SpaI is the immunity protein that protects Bacillus subtilis from subtilin, its own antibiotic. The binder is a nanobody, and both chains are numbered sequentially as shown, without antibody numbering.

Target sequence: GSTMHFTDDNENDTSETMESLIDKGKLDQVVYDDQLYHLKEKVDEDKKGKVIGAIGQTFFVDGDGKRWSEEELKEPYISNNPDEIREKKPLRYGKVYSTNEDSDAKDEIIVEFNREYYRAVLIKNEKE

Starting nanobody: EVQLLESGGGLVQPGGSLRLSCAASGRTFSTYSRAWFRQAPGKERELVSEIFSSGYIMYADSVKGRFTISRDNSKNTLYLQMNSLKPEDTAVYYCNAEFRDGGIIDYYWGQGTLVTVSS

Modelled complex:
């Protein structure tokens, strides 16, 4: 890469990806801005502040634990067996917001997941 | 101006049927995910059914086998066929369209159509 110099935010960066978290079944965690967050409780819409970014990906997981992308579900004729094709549950990640009370959004953010809003708390890399 | 307009709601007896339509104007939605949501008094809005841009279809467990989502891209219209209606299906039904390209780029909601299932 030609652009390797960043500020000192690498100390809390994660090599984890949304795909890997989902493959591991860690559906209560997300990656945003190269940092790992733990999804906590659902919150009302009035708890969100400004939009600060997006995860913006939709994944699907079937009953065998296999992950599918939306593009892998392109239909030539999937609907020919509409009731018993392996059900795939969507994991729809949307925008990311600051909290409405604090300008310090990095420790605690609001994540849109399956069209609901969740409080998410930064998972810190202890001592590293 | 882009608009989604629901129609087809009304009063129906338990066991009856209704067909909802969602006519879209102002742009085509063939590349969008299209969905029906509903909201009963005192409850949170819930997804009823979605047809993804790929054509993949999902239903909420509570409506499987009774409701059928479909689309007609040539008429820019989304449908919901609702059979074997129950009082629990009473709600305002909303049409939704969502475009995603690396994130949620664009989305629209209709204003809703009321479905009342009562004897």

The site on SpaI spans strand residues including T58, F60, R92 and G94, helical E70, L73 and K74, and loop residues including E87 and R115. All structures and effects described here are computed predictions, with nothing measured. Each mutant is made from, and compared with, the incumbent, the best design so far. Mutations are always in the binder.

Problem: Y56 in CDR2 lies against target F60 and L73, and R100 in CDR3 hydrogen-bonds to target T58. Does Y56F/R100E improve predicted recognition?

Solution: No, predicted recognition worsens, and no reliable pose emerges. Either the lost hydroxyl or the reversed charge could be responsible.

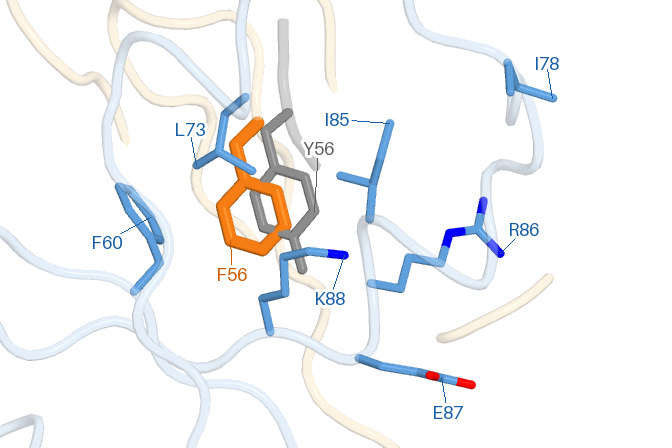
Y56F near target F60, L73 and K88, with the old side chain gray, the new one orange and target residues blue. Here and below, any dashes link polar atoms that lie close in one sampled model; the text counts only contacts that most of the models share.

Problem: Y56F/E98G changes the same tyrosine, along with CDR3's E98, which forms a salt bridge with target R92. Does modelled binding drop?

Solution: Yes, it drops, and the placement becomes uncertain. Glycine cannot pair with arginine, though Y56F may also contribute.

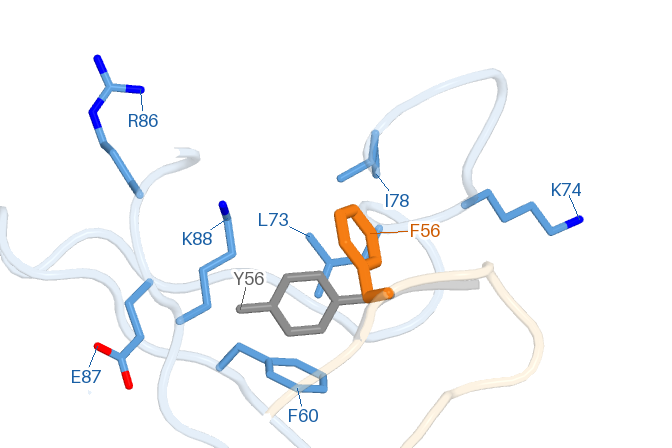
Y56F laid onto the earlier pose, near target F60 and L73.

Problem: R100K alters the hydrogen-bond partner of target T58. What happens to predicted binding?

Solution: It likely stays put. Lysine keeps that bond and adds a salt bridge to target E70, while binder S54 loses contact with target K74. The changes may offset each other.

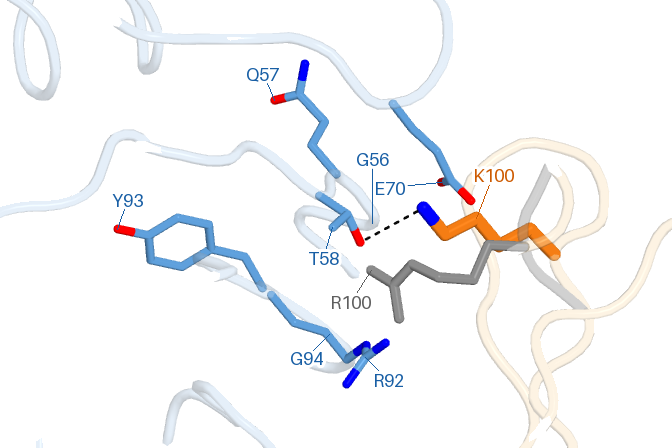
R100K near target T58, E70 and R92.

Problem: E50 in CDR2 forms salt bridges with target R92 and R115, and N96 in CDR3 grazes R115. Is E50Y/N96E harmful or helpful?

Solution: Harmful, apparently, and the model finds no convincing pose. An acid at 96 may be unable to replace one that reaches both arginines.

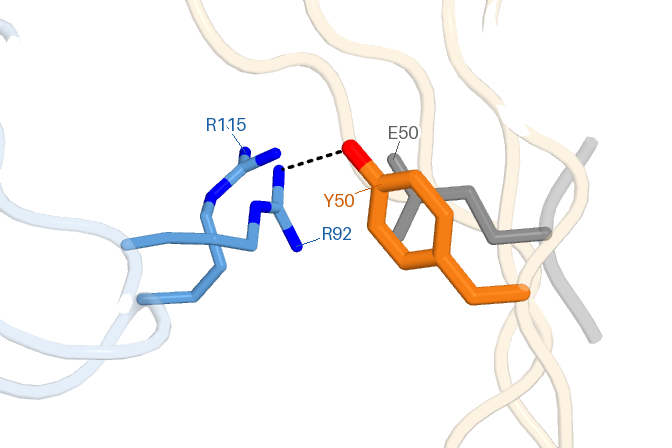
E50Y near target R92 and R115.

Problem: Y56H changes only the ring resting on target F60 and L73. Is recognition expected to improve?

Solution: No, it is expected to worsen, with no dependable pose. Tyrosine itself seems to matter, perhaps because histidine is smaller and covers this hydrophobic patch less well.

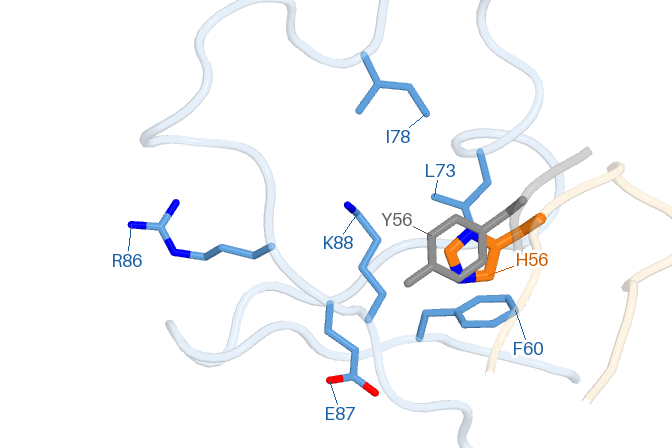
Y56H near target F60, L73 and K88.

Problem: S54 in CDR2 touches target K74, and E98 pairs with target R92. Judge S54G/E98R: does predicted binding drop?

Solution: Yes, it drops, leaving the pose unresolved. Arginine facing R92 plausibly turns attraction into repulsion, although the glycine's effect cannot be separated.

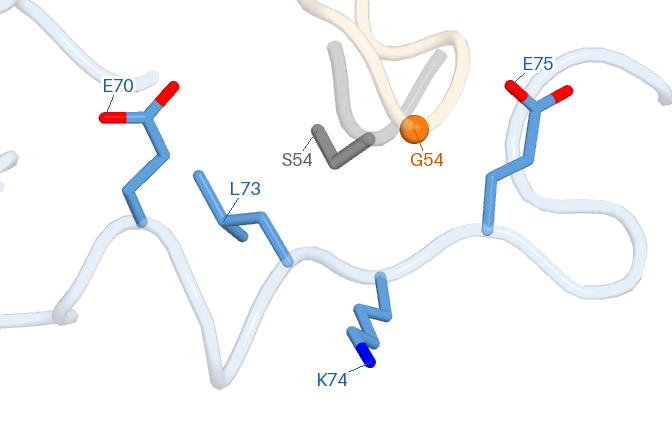
S54G laid onto the earlier pose, near target E70, L73 and K74.

Problem: R100M puts a neutral chain where arginine bonds to target T58. What happens to modelled binding?

Solution: It likely goes down, and no trustworthy pose remains. Since lysine is tolerated, this position probably needs a positive charge or a hydrogen-bond donor, and methionine offers neither.

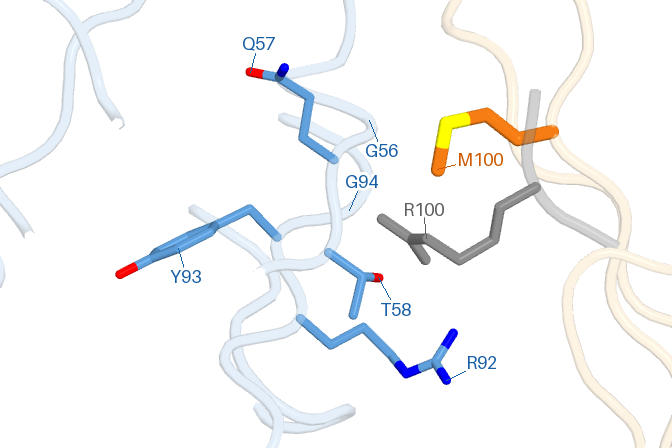
R100M near target T58 and R92.

Problem: S54 touches target K74, while its CDR2 neighbour G55 has no steady contact. Is S54T/G55Y predicted to harm or help?

Solution: Neither, apparently. Threonine rests on target L73 and tyrosine only brushes target E75, suggesting room for larger side chains here.

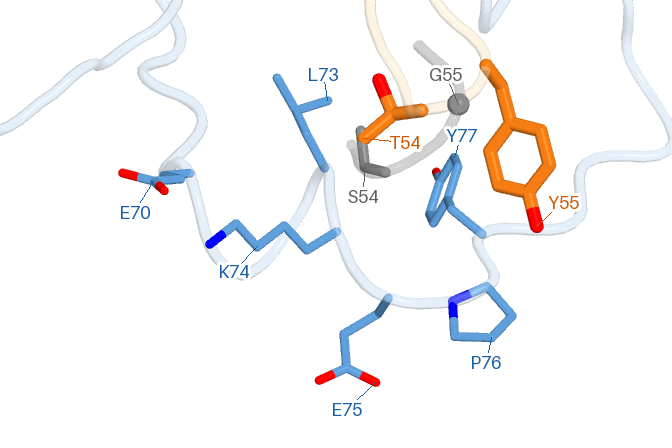
S54T/G55Y near target L73, K74 and E75.

Problem: E98 pairs with target R92, while G102 in CDR3 makes no lasting contact. Does E98Y/G102N improve computed recognition?

Solution: No, it worsens, and the docking is uncertain. Every mutant lacking E98 fares worse, which points to the salt bridge, but each carries a second mutation.

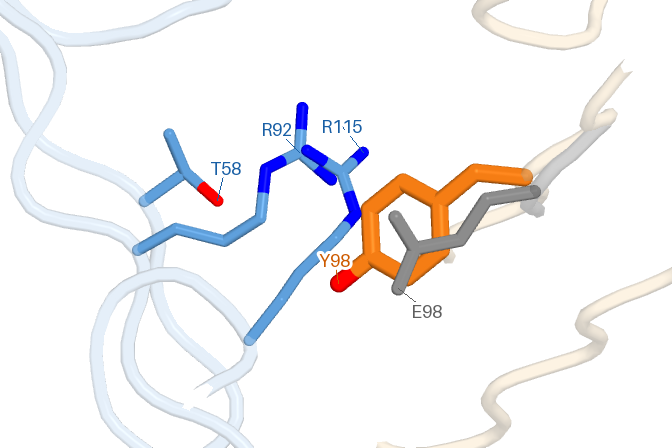
E98Y laid onto the earlier pose, near target R92 and R115.

Problem: E50L/G102S changes the acid bridging target R92 and R115, plus that same glycine. Does predicted binding drop?

Solution: Yes, it drops, without a settled pose. Leucine probably leaves the arginines short of a countercharge, though G102S may share the blame.

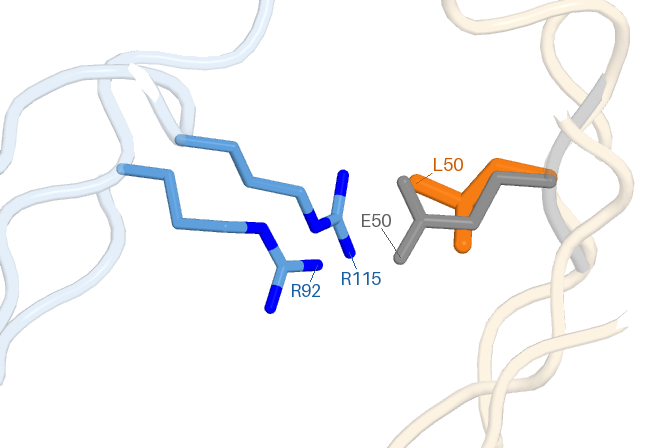
E50L laid onto the earlier pose, near target R92 and R115.

Problem: S33 in CDR1 lightly touches target R92, as N96 does target R115. What is predicted for binding in S33H/N96D?

Solution: It likely stays put. Histidine grazes target E70 and aspartate forms a salt bridge with R115. Binder I105 also gains contact with target G94 and K95, and binder Y107 hydrogen-bonds to target E112. The contacts do not explain why no benefit follows.

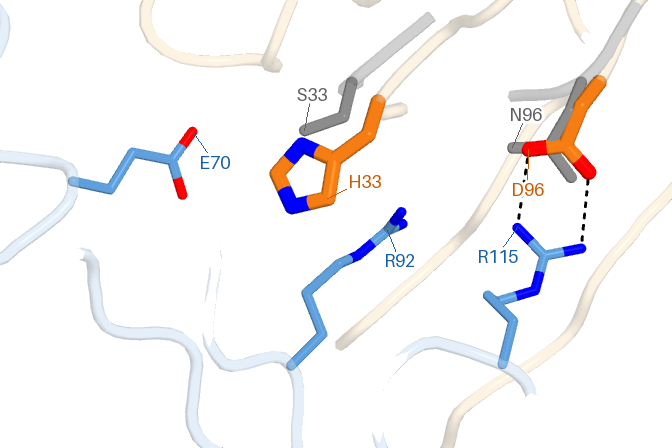
S33H/N96D near target E70, R92 and R115.

Problem: R100 bonds to target T58, and I104 in CDR3 skims target K95. Is R100F/I104L harmful or helpful in the model?

Solution: Harmful, apparently, with no firm placement. Phenylalanine lacks charge and a donor, as methionine does, though I104L is not tested alone.

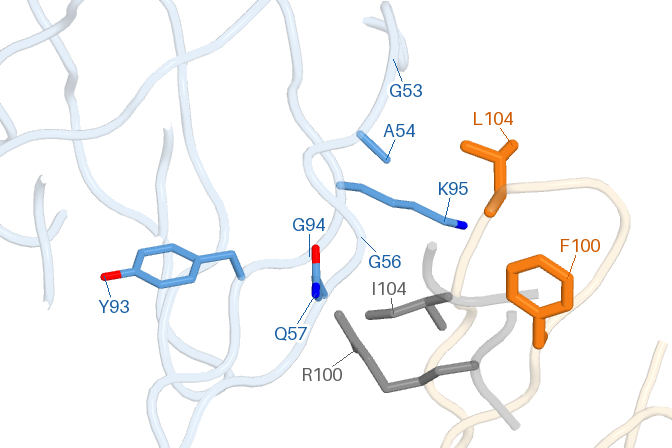
R100F/I104L near target G56, G94 and K95.

Problem: M58 in CDR2 sits against target P90. Does M58L confer better predicted recognition?

Solution: Yes, predicted recognition improves, and this mutant becomes the incumbent. Leucine keeps P90 and also meets target E87. Its branched, less flexible side chain may fit this surface more snugly.

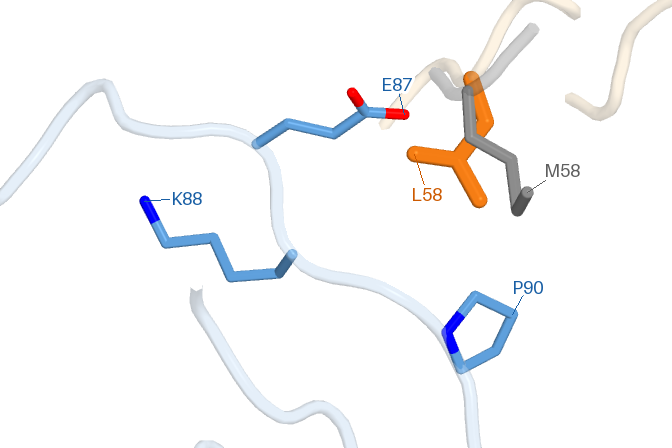
M58L near target E87, K88 and P90.

Problem: In the new incumbent's CDR2, F52 contacts target F60, E70 and P90, and S53 hydrogen-bonds to E70 through both backbone and side chain. Judge F52I/S53N: does modelled binding drop?

Solution: Yes, it drops, and the pose is in doubt. Losing the flat ring, disturbing the bonds to E70, or both could explain it.

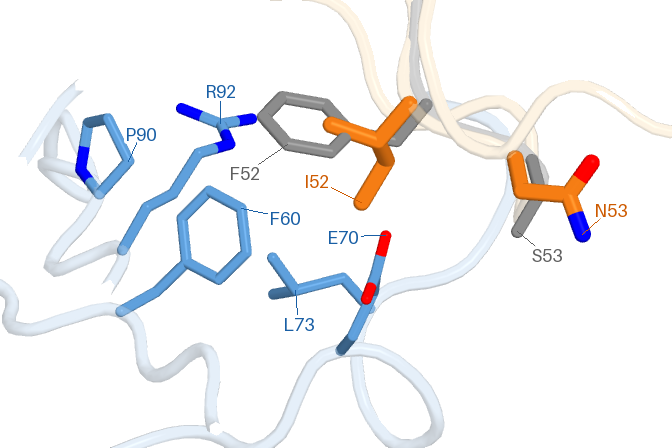
F52I/S53N near target F60, E70 and P90.

Problem: S53 bonds to target E70. Y56 now lies against target F60, L73 and K88 and hydrogen-bonds to the K88 backbone. What happens to predicted binding in S53I/Y56I?

Solution: It likely falls sharply, with no credible pose. Isoleucine supplies neither a hydroxyl nor a ring, so both positions may suffer.

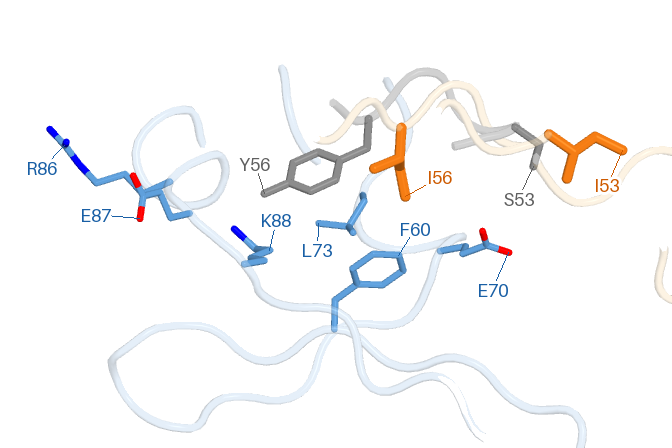
S53I/Y56I near target F60, E70, L73 and K88.

Problem: Y56 has those same contacts, and Y107 in CDR3 leans on and hydrogen-bonds to target E112. Is Y56G/Y107F predicted to harm or help?

Solution: Very harmful, apparently, and no clear pose emerges. Glycine removes the side chain at 56 and phenylalanine the hydroxyl at 107, with their separate costs unknown.

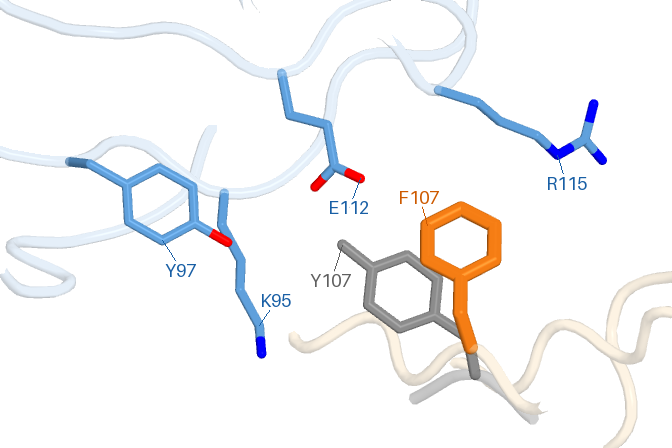
Y107F laid onto the earlier pose, near target K95, E112 and R115.

Problem: S54 touches target E70 and K74, with a backbone hydrogen bond to E70. G103 in CDR3 brushes target A54, I55 and G56. Does S54R/G103D improve predicted recognition?

Solution: Yes, greatly, and both mutations join the incumbent. Arginine forms salt bridges with target E70 and E71, aspartate only grazes target A54 and G56, and binder F52 gains contact with target R92. Charge pairing with the helix is a plausible cause, but neither mutation is isolated.

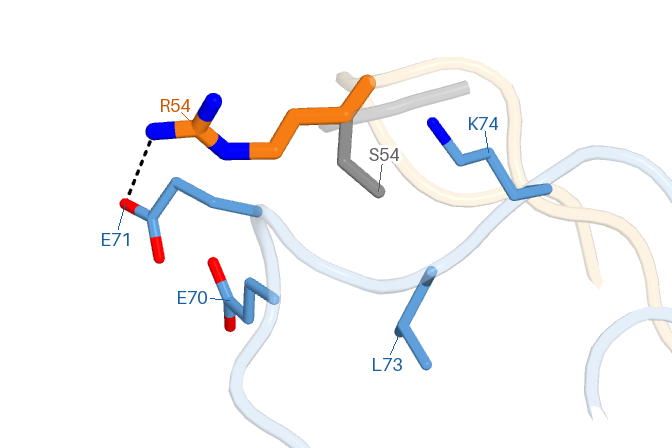
S54R near target E70, E71 and K74.

Problem: R54 now pairs with target E70 and E71, while I105 in CDR3 lightly touches target T58, Y93, G94, K95 and E112. Judge R54F/I105F: does predicted binding drop?

Solution: No, it climbs, and both mutations are kept. F54 nestles against target F60, E70, L73 and K74, and F105 lies over target G56, Q57, Y93 and G94, where glycines may leave room for a ring. The added packing seems to outweigh losing the R54 salt bridges and one that binder E98 had formed with target R115. Position 54 thus appears not to require a charge, though the two rings' contributions cannot be separated.

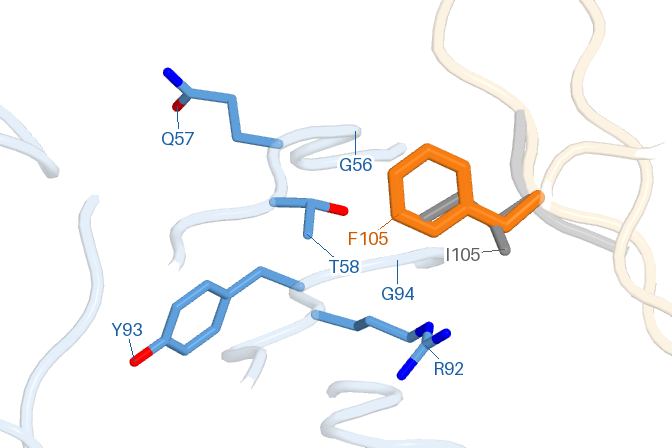
I105F near target G56, Q57, Y93 and G94.

The best design overall carries S54F/M58L/G103D/I105F. It is predicted to bind far better than the start, with a confidently modelled interface.

Final nanobody: EVQLLESGGGLVQPGGSLRLSCAASGRTFSTYSRAWFRQAPGKERELVSEIFSFGYILYADSVKGRFTISRDNSKNTLYLQMNSLKPEDTAVYYCNAEFRDGDIFDYYWGQGTLVTVSS

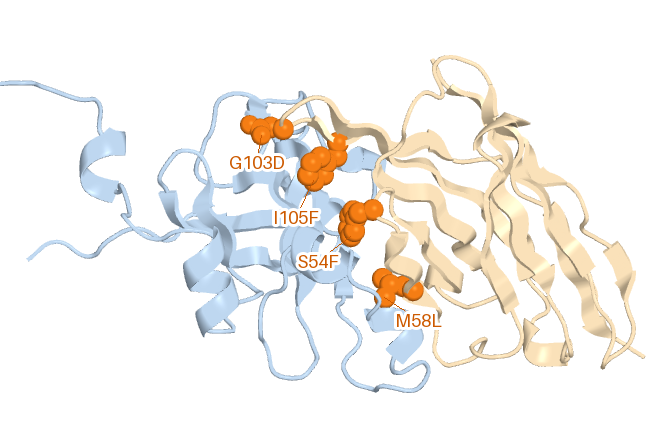
The final complex, with the target pale blue, the binder pale orange and side chains that differ from the start as orange spheres.

The predictions favor aromatic side chains at binder positions 52, 54 and 56 around target F60 and L73, particularly tyrosine at 56, and leucine at 58 against target P90. They favor acids at binder 50 and 98, facing the target's R92 and R115, and arginine or lysine at binder 100 beside target T58. The best design also has binder F105 over the target's strand glycines, D103 nearby, Y107 against target E112, and the original S53, though evidence for these comes only from paired mutations.

The changes to avoid, by these predictions, are removing those acids, replacing binder Y56 or F52, and making binder 53 or 100 hydrophobic. An extra salt bridge alone does not guarantee better predicted binding.